The target was a sulfotransferase family protein, or possibly one domain of it. Its site was a largely helical patch where acidic side chains mingled with aromatic and basic ones.

Target sequence: MKYIFVAGAPGSKWSSVCKNIYYSDSIDQTDASEDREYWHDASGQLDLMHIGAYFDPGMEFGDFFDNINKYTKEECEVEFDRPFSGEGVRIIKSHVFAHHIDFLKDNWPDCPIVLVHRDNDACIGWWVRCGHFDITYPLYHKYYVNLKEMSKIIDDQNRDIVNAWKRYGGISPRDNRDLADILKINQPSEEYEQDYNLKDIGVKVI

Starting nanobody: EVQLVESGGGVVQPGGSLRLSCVASRIISSLEVVAWYRQTPGNQRDWLATIGKSDFILYADSVKGRFTVSRDNAKNTVYLQMNSLRPEDTALYYCRDYDTSYWGQGTLVTVSS

The two are predicted to dock like this:
């Protein structure tokens, strides 16, 4: 198992799910970047939003992630590995993976995909409360233009995640610590305070 | 049917340079995502480099730092600049258009003293 792939719509709390497993000593953490420290106070306290190199569509690749199914496994691995220099399993995450789940399964059948789903309205509400319209991301600011365009993105990604669950099934964690067991990685060496509830979001590993 | 034509191959001494070209024969280009490969007799084609729509570029480790891929949209042409050539770079070089999955006929590069 070389990679763990993670996808979830904007506002799904997919970043919190990623943080739940990131501090395992099974994970290559050398992709961490201070340049991506975006903070929010939507939970009533100041929280870091993202960890690691990849967290939004095409931030590292431009159009590559949008069109990932045009590339070979070898081409993808060159770019997936680019921000890493350490040992361990590499978390590769992108919103647009919601649209390429078959491609990921076909090329990396031994790698788990963590899919995060949350009701469209809850995704919009959380996304707005985190201040994402006030954050400038290079190249992909079209995703942060207005609520109408963001709602379409969320609808499309959530739909494709649910369809993937129907096609592939999947294993839901019973609690937040069960995710590491399902992924067959060591439990994180420190607890990340969870700002999500498995009754409010859907998580399945396929 | 889209035809791809590679050119610019030839004989060069070690340490030399060559520039390969890949041109689609059709006016409306499918040359948005193009990769370069090479092949020696009896072996499968080895991937070298890929250039995408927004000039996103990937290189195989074996050529990184020596080869450069680029595009001229006005000429509907993709280039492979090969520097610091070595005898092991001797091969038949192909471009591949990812939208059509077509290959060119290849252009021969020989690096020999």

Residues are numbered sequentially along each chain, with no antibody scheme. All structures were computed, and every verdict on binding came from a prediction about the interface, never a measurement.

At the outset, the binder's Val33, Thr50 and Tyr98 lay against target Tyr71, while its Trp47, Thr50 and Tyr98 hydrogen-bonded to target Glu75. Binder Asp99 formed a salt bridge with target Lys70. Each candidate was built on the template, the best design so far.

The first candidate combined S54K and Y59L and was predicted to bind far worse than the template. In CDR2, Ser54 had hydrogen-bonded to target Asp63, while Tyr59 only grazed target Val78. Lysine might seem a natural partner for aspartate, but no reliable pose emerged to show them pairing.

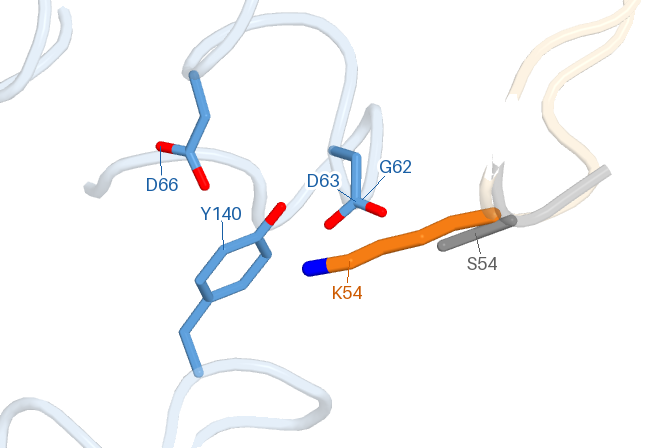
S54K overlaid on the template's pose near target Asp63 and Asp66, with the old side chain gray, the new one orange and target residues blue. These views use one predicted model apiece and draw its polar contacts as dashes; a bond that most other predictions lack is treated as absent in the text.

With S54R and Y98L, the binder was expected to bind much more weakly. It could not be placed with confidence. Arginine was far longer than the serine facing target Asp63, and leucine in CDR3 lacked the hydroxyl that Tyr98 could offer target Glu75.

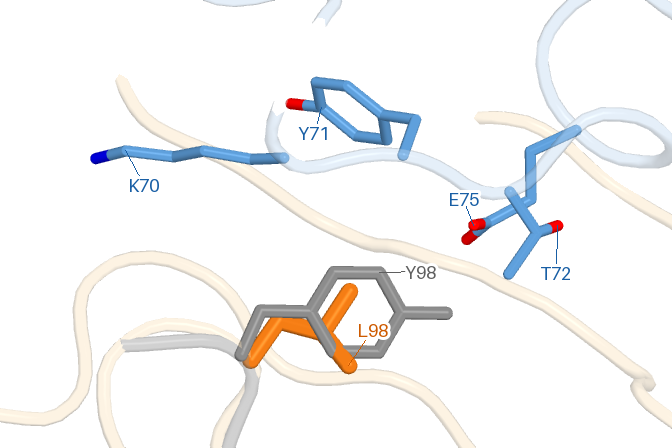
Y98L overlaid on the template's pose, with target Lys70, Tyr71 and Glu75.

The S54Y and F56I candidate showed far poorer predicted binding. It enlarged Ser54 and removed the CDR2 ring that had rested on target Phe64. Either might have cost it a dependable pose.

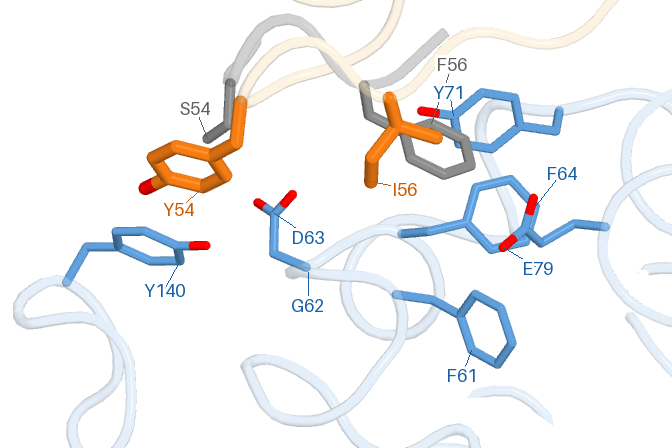
F56I and S54Y with target Asp63, Phe64 and Tyr71.

S101D, in CDR3, was computed to be a better binder. Neither serine nor aspartate touched the target consistently, so the contacts did not explain the gain. This candidate became the template.

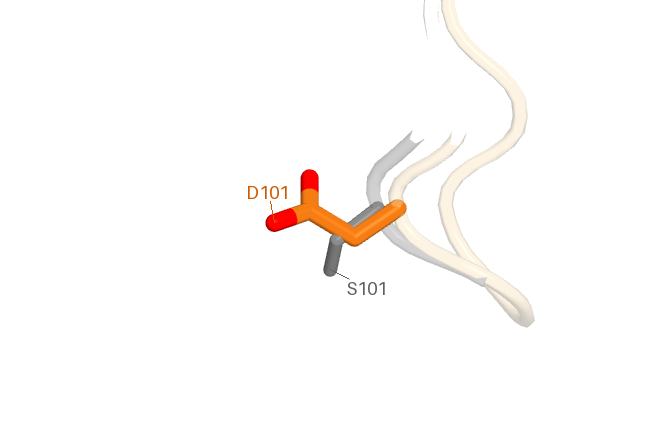
S101D, with no target residue near enough to draw.

According to the prediction, K53R with Y98F bound far worse than that template, and its pose was uncertain. Lys53 in CDR2 had only brushed target Asp63. Phenylalanine kept the ring of Tyr98 but dropped its hydroxyl, which suggested that the bond to target Glu75 mattered, though the arginine could also have contributed.

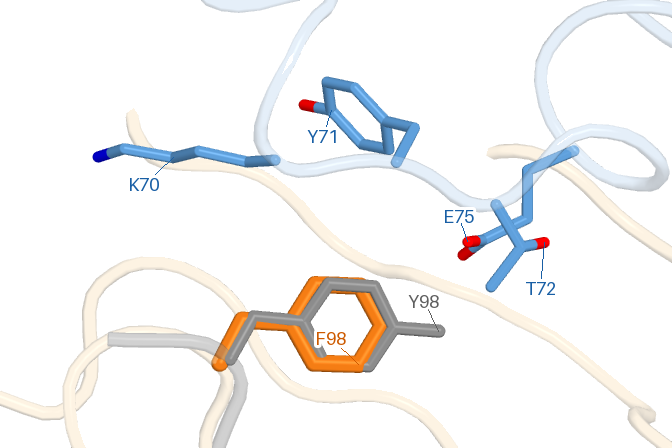
Y98F overlaid on the template's pose, with target Lys70, Tyr71 and Glu75.

Making V33W, K53D and Y59V was expected to weaken binding sharply. No convincing complex formed in the model. Tryptophan may have been too large where CDR1's Val33 met target Tyr71, and Asp53 may have repelled target Asp63.

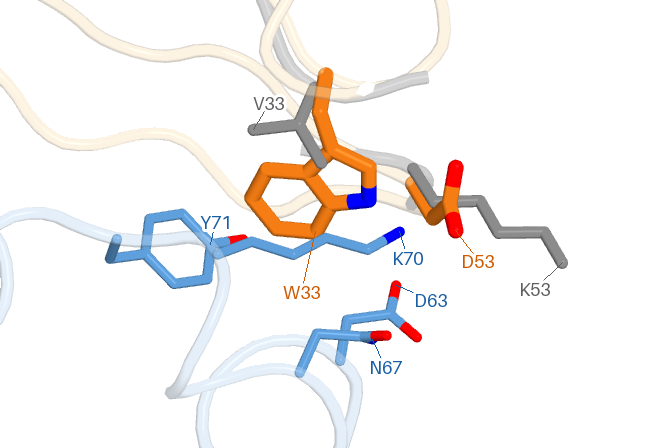
V33W and K53D overlaid on the template's pose, with target Asp63, Lys70 and Tyr71.

The A35N and R96Y candidate showed much poorer computed binding and no settled pose. Ala35 in CDR1 had scarcely reached target Glu75, and Arg96 in CDR3 scarcely reached target Thr72. Such slight contacts explained little.

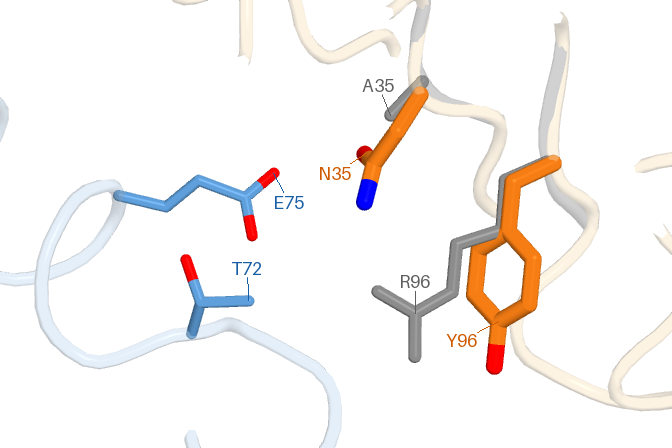
R96Y and A35N overlaid on the template's pose, with target Thr72 and Glu75.

F56Y with Y98L probably made a far worse binder, the model finding no trustworthy placement. The first swap added a hydroxyl to a ring lying against target Phe64 and Tyr71. The second again removed a hydrogen bond to target Glu75.

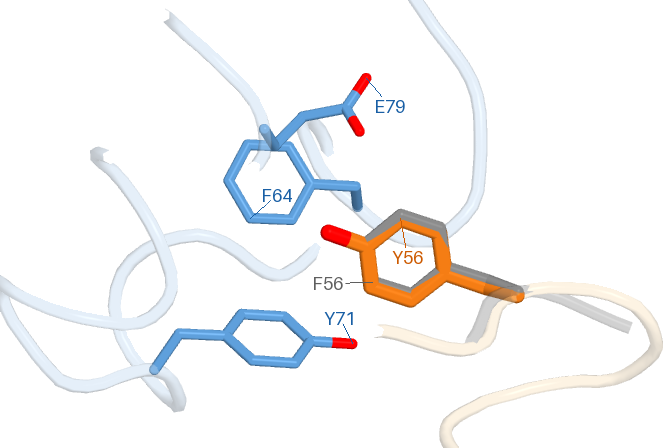
F56Y overlaid on the template's pose, with target Phe64, Tyr71 and Glu79.

F56R alone was predicted to bind worse than the template. Arginine gave up the packing on target Phe64 and Tyr71 and made a salt bridge with target Glu79, but also lay against the like-charged target Arg82. Binder Asp99 lost its bridge to target Lys70. The new ion pair apparently did not repay these costs.

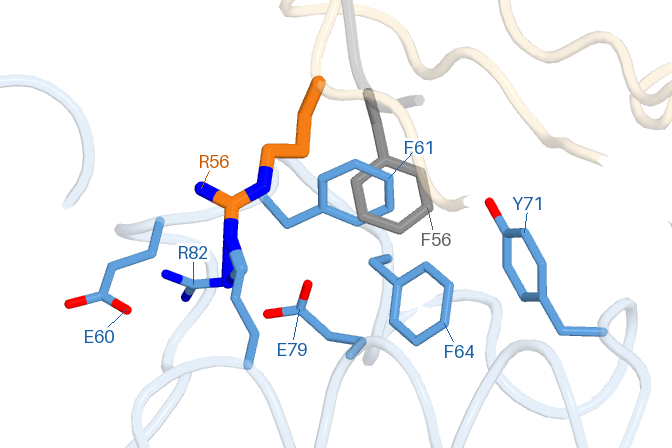
F56R with target Phe64, Tyr71, Glu79 and Arg82.

With T50E and Y59L, the binder was expected to hold the target far less well. In CDR2, Thr50 had touched target Tyr71 and hydrogen-bonded to target Glu75. Glutamate would set one carboxylate against another, a plausible reason why no firm pose emerged.

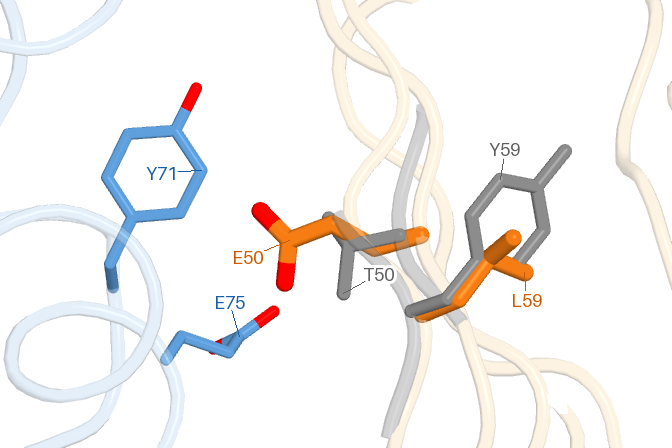
T50E and Y59L overlaid on the template's pose, with target Tyr71 and Glu75.

The A35I and F56I candidate showed far poorer modelled binding and could not be placed reliably. Isoleucine may have crowded position 35 near target Glu75, while at 56 it offered no flat ring to target Phe64 and Tyr71.

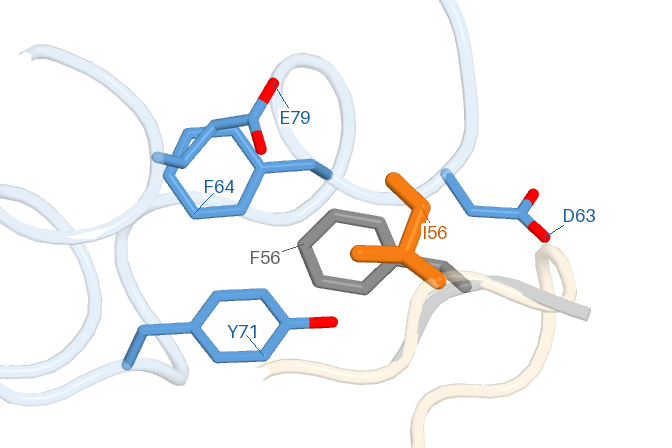
F56I overlaid on the template's pose, with target Phe64, Tyr71 and Glu79.

Together, A35L, F56Y and Y98I were computed to make a much worse binder. With no credible pose, the added bulk at 35, the hydroxyl at 56 and the lost partner for target Glu75 at 98 all remained suspects.

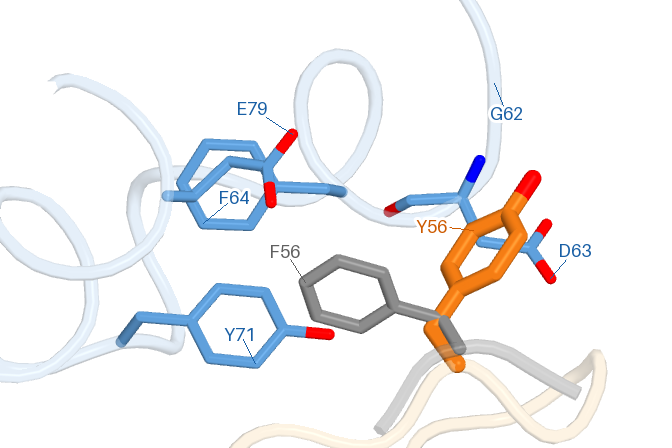
F56Y overlaid on the template's pose, with target Asp63, Phe64 and Tyr71.

According to the prediction, G52D with F56Y bound far worse than the template. Gly52 in CDR2 had made no lasting contact, and aspartate brought negative charge toward an already acidic patch. The pose was doubtful, and the tyrosine's share could not be separated.

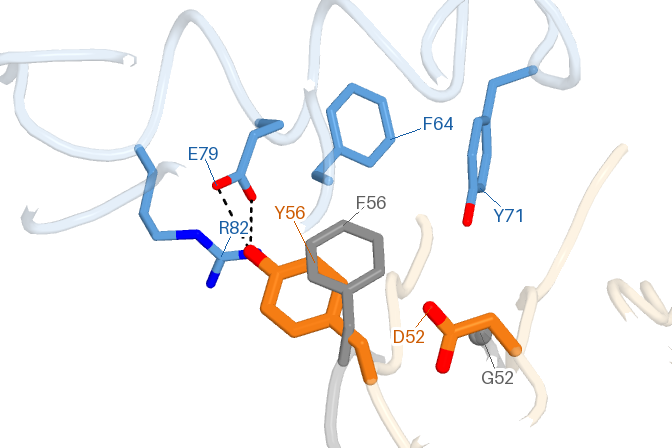
F56Y and G52D with target Phe64, Tyr71, Glu79 and Arg82.

Introducing F56E, L58F and Y59I was expected to weaken binding greatly. Glutamate replaced the ring on target Phe64 with a charge, and phenylalanine enlarged a CDR2 leucine fitted against target Glu75, Val78 and Glu79. Either could have accounted for the absence of a clear pose.

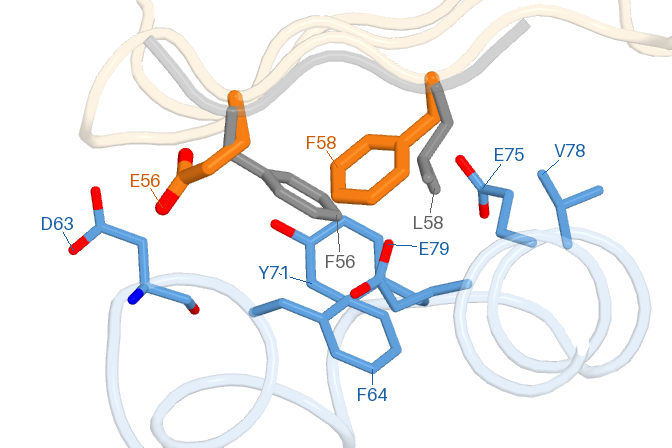
L58F and F56E overlaid on the template's pose, with target Phe64, Glu75, Val78 and Glu79.

The K53P and Y98K candidate showed better predicted binding. Pro53 settled against target Asp63, which lysine had only skimmed. Lys98 gave up tyrosine's packing but formed a salt bridge with target Glu75 and a hydrogen bond to the backbone of target Lys70. Binder Leu58 also gained contact with target Tyr71. A polar partner for Glu75 thus seemed more important than a ring at 98, although neither swap was tested alone. Both entered the template.

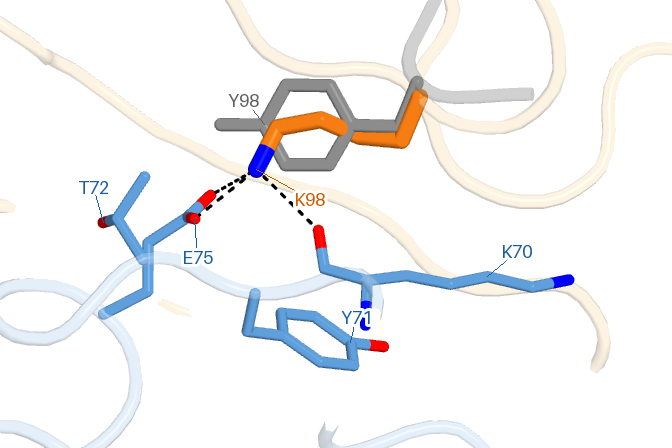
Y98K with target Lys70, Tyr71 and Glu75.

V33I, G52N and Y59L together probably made a better binder still. Ile33 extended valine's packing from target Tyr71 to Lys70. Asn52 lightly touched target Phe64 as well as Asp63 and Tyr71, and Leu59 grazed target Val78 as tyrosine had. Target Asp63 lost its packing with binder Pro53 and Phe56 and its bond to the binder's Ser54 backbone. The isoleucine's reach may have helped, but no swap could be credited individually. All three were carried forward, and Y59L now looked less likely to have caused the earlier losses.

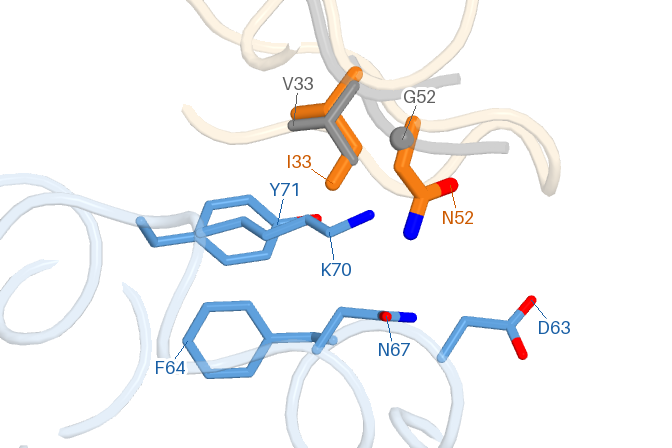
V33I and G52N with target Asp63, Phe64, Lys70 and Tyr71.

I33H, A35G and K98W were predicted to bind far worse than this template, with no secure pose. Histidine replaced the aliphatic contact with target Lys70 and Tyr71, glycine removed the methyl near target Glu75, and bulky, uncharged tryptophan could not keep the salt bridge to that glutamate.

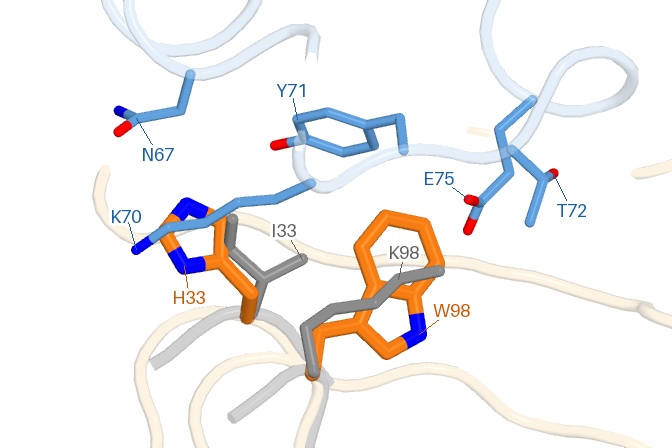
K98W and I33H overlaid on the template's pose, with target Lys70, Tyr71 and Glu75.

The best design overall carried V33I, G52N, K53P, Y59L, Y98K and S101D. It had a confidently modelled interface and was predicted to bind far better than the start.

Final nanobody: EVQLVESGGGVVQPGGSLRLSCVASRIISSLEIVAWYRQTPGNQRDWLATINPSDFILLADSVKGRFTVSRDNAKNTVYLQMNSLRPEDTALYYCRDKDTDYWGQGTLVTVSS

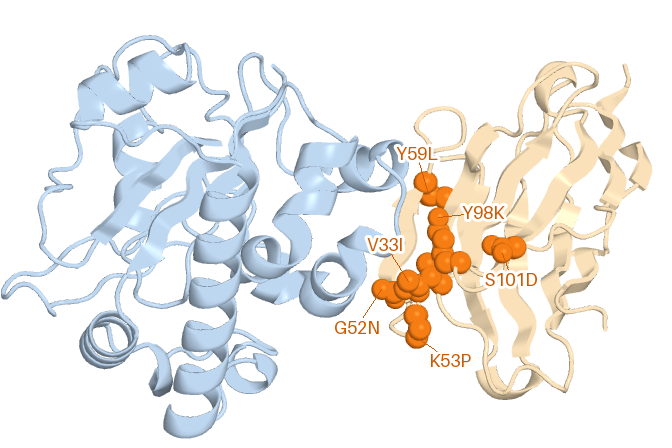
The final complex, with the target pale blue, the binder pale orange and side chains changed from the start as orange spheres.

The predictions favored a binder that surrounded target Glu75 with polar partners: framework Trp47, Thr50 and Lys98, with tyrosine also workable at 98. They favored nonpolar packing around target Tyr71 and Phe64, supplied by a branched aliphatic residue at binder position 33, phenylalanine at 56 and leucine at 58. Elsewhere, the binder's small Ser54 hydrogen-bonded to target Asp63, its Asp99 paired with target Lys70, and its Ile57 backbone bonded to target Arg82.

The predictions disfavored arginine at binder position 56. Less certainly, because these swaps came in combinations, they argued against other replacements of Phe56 or Ala35, hydrophobic residues without a hydroxyl at 98, large side chains at 54, rings at 33, and acids at 50, 52 or 53 near the target's own carboxylates.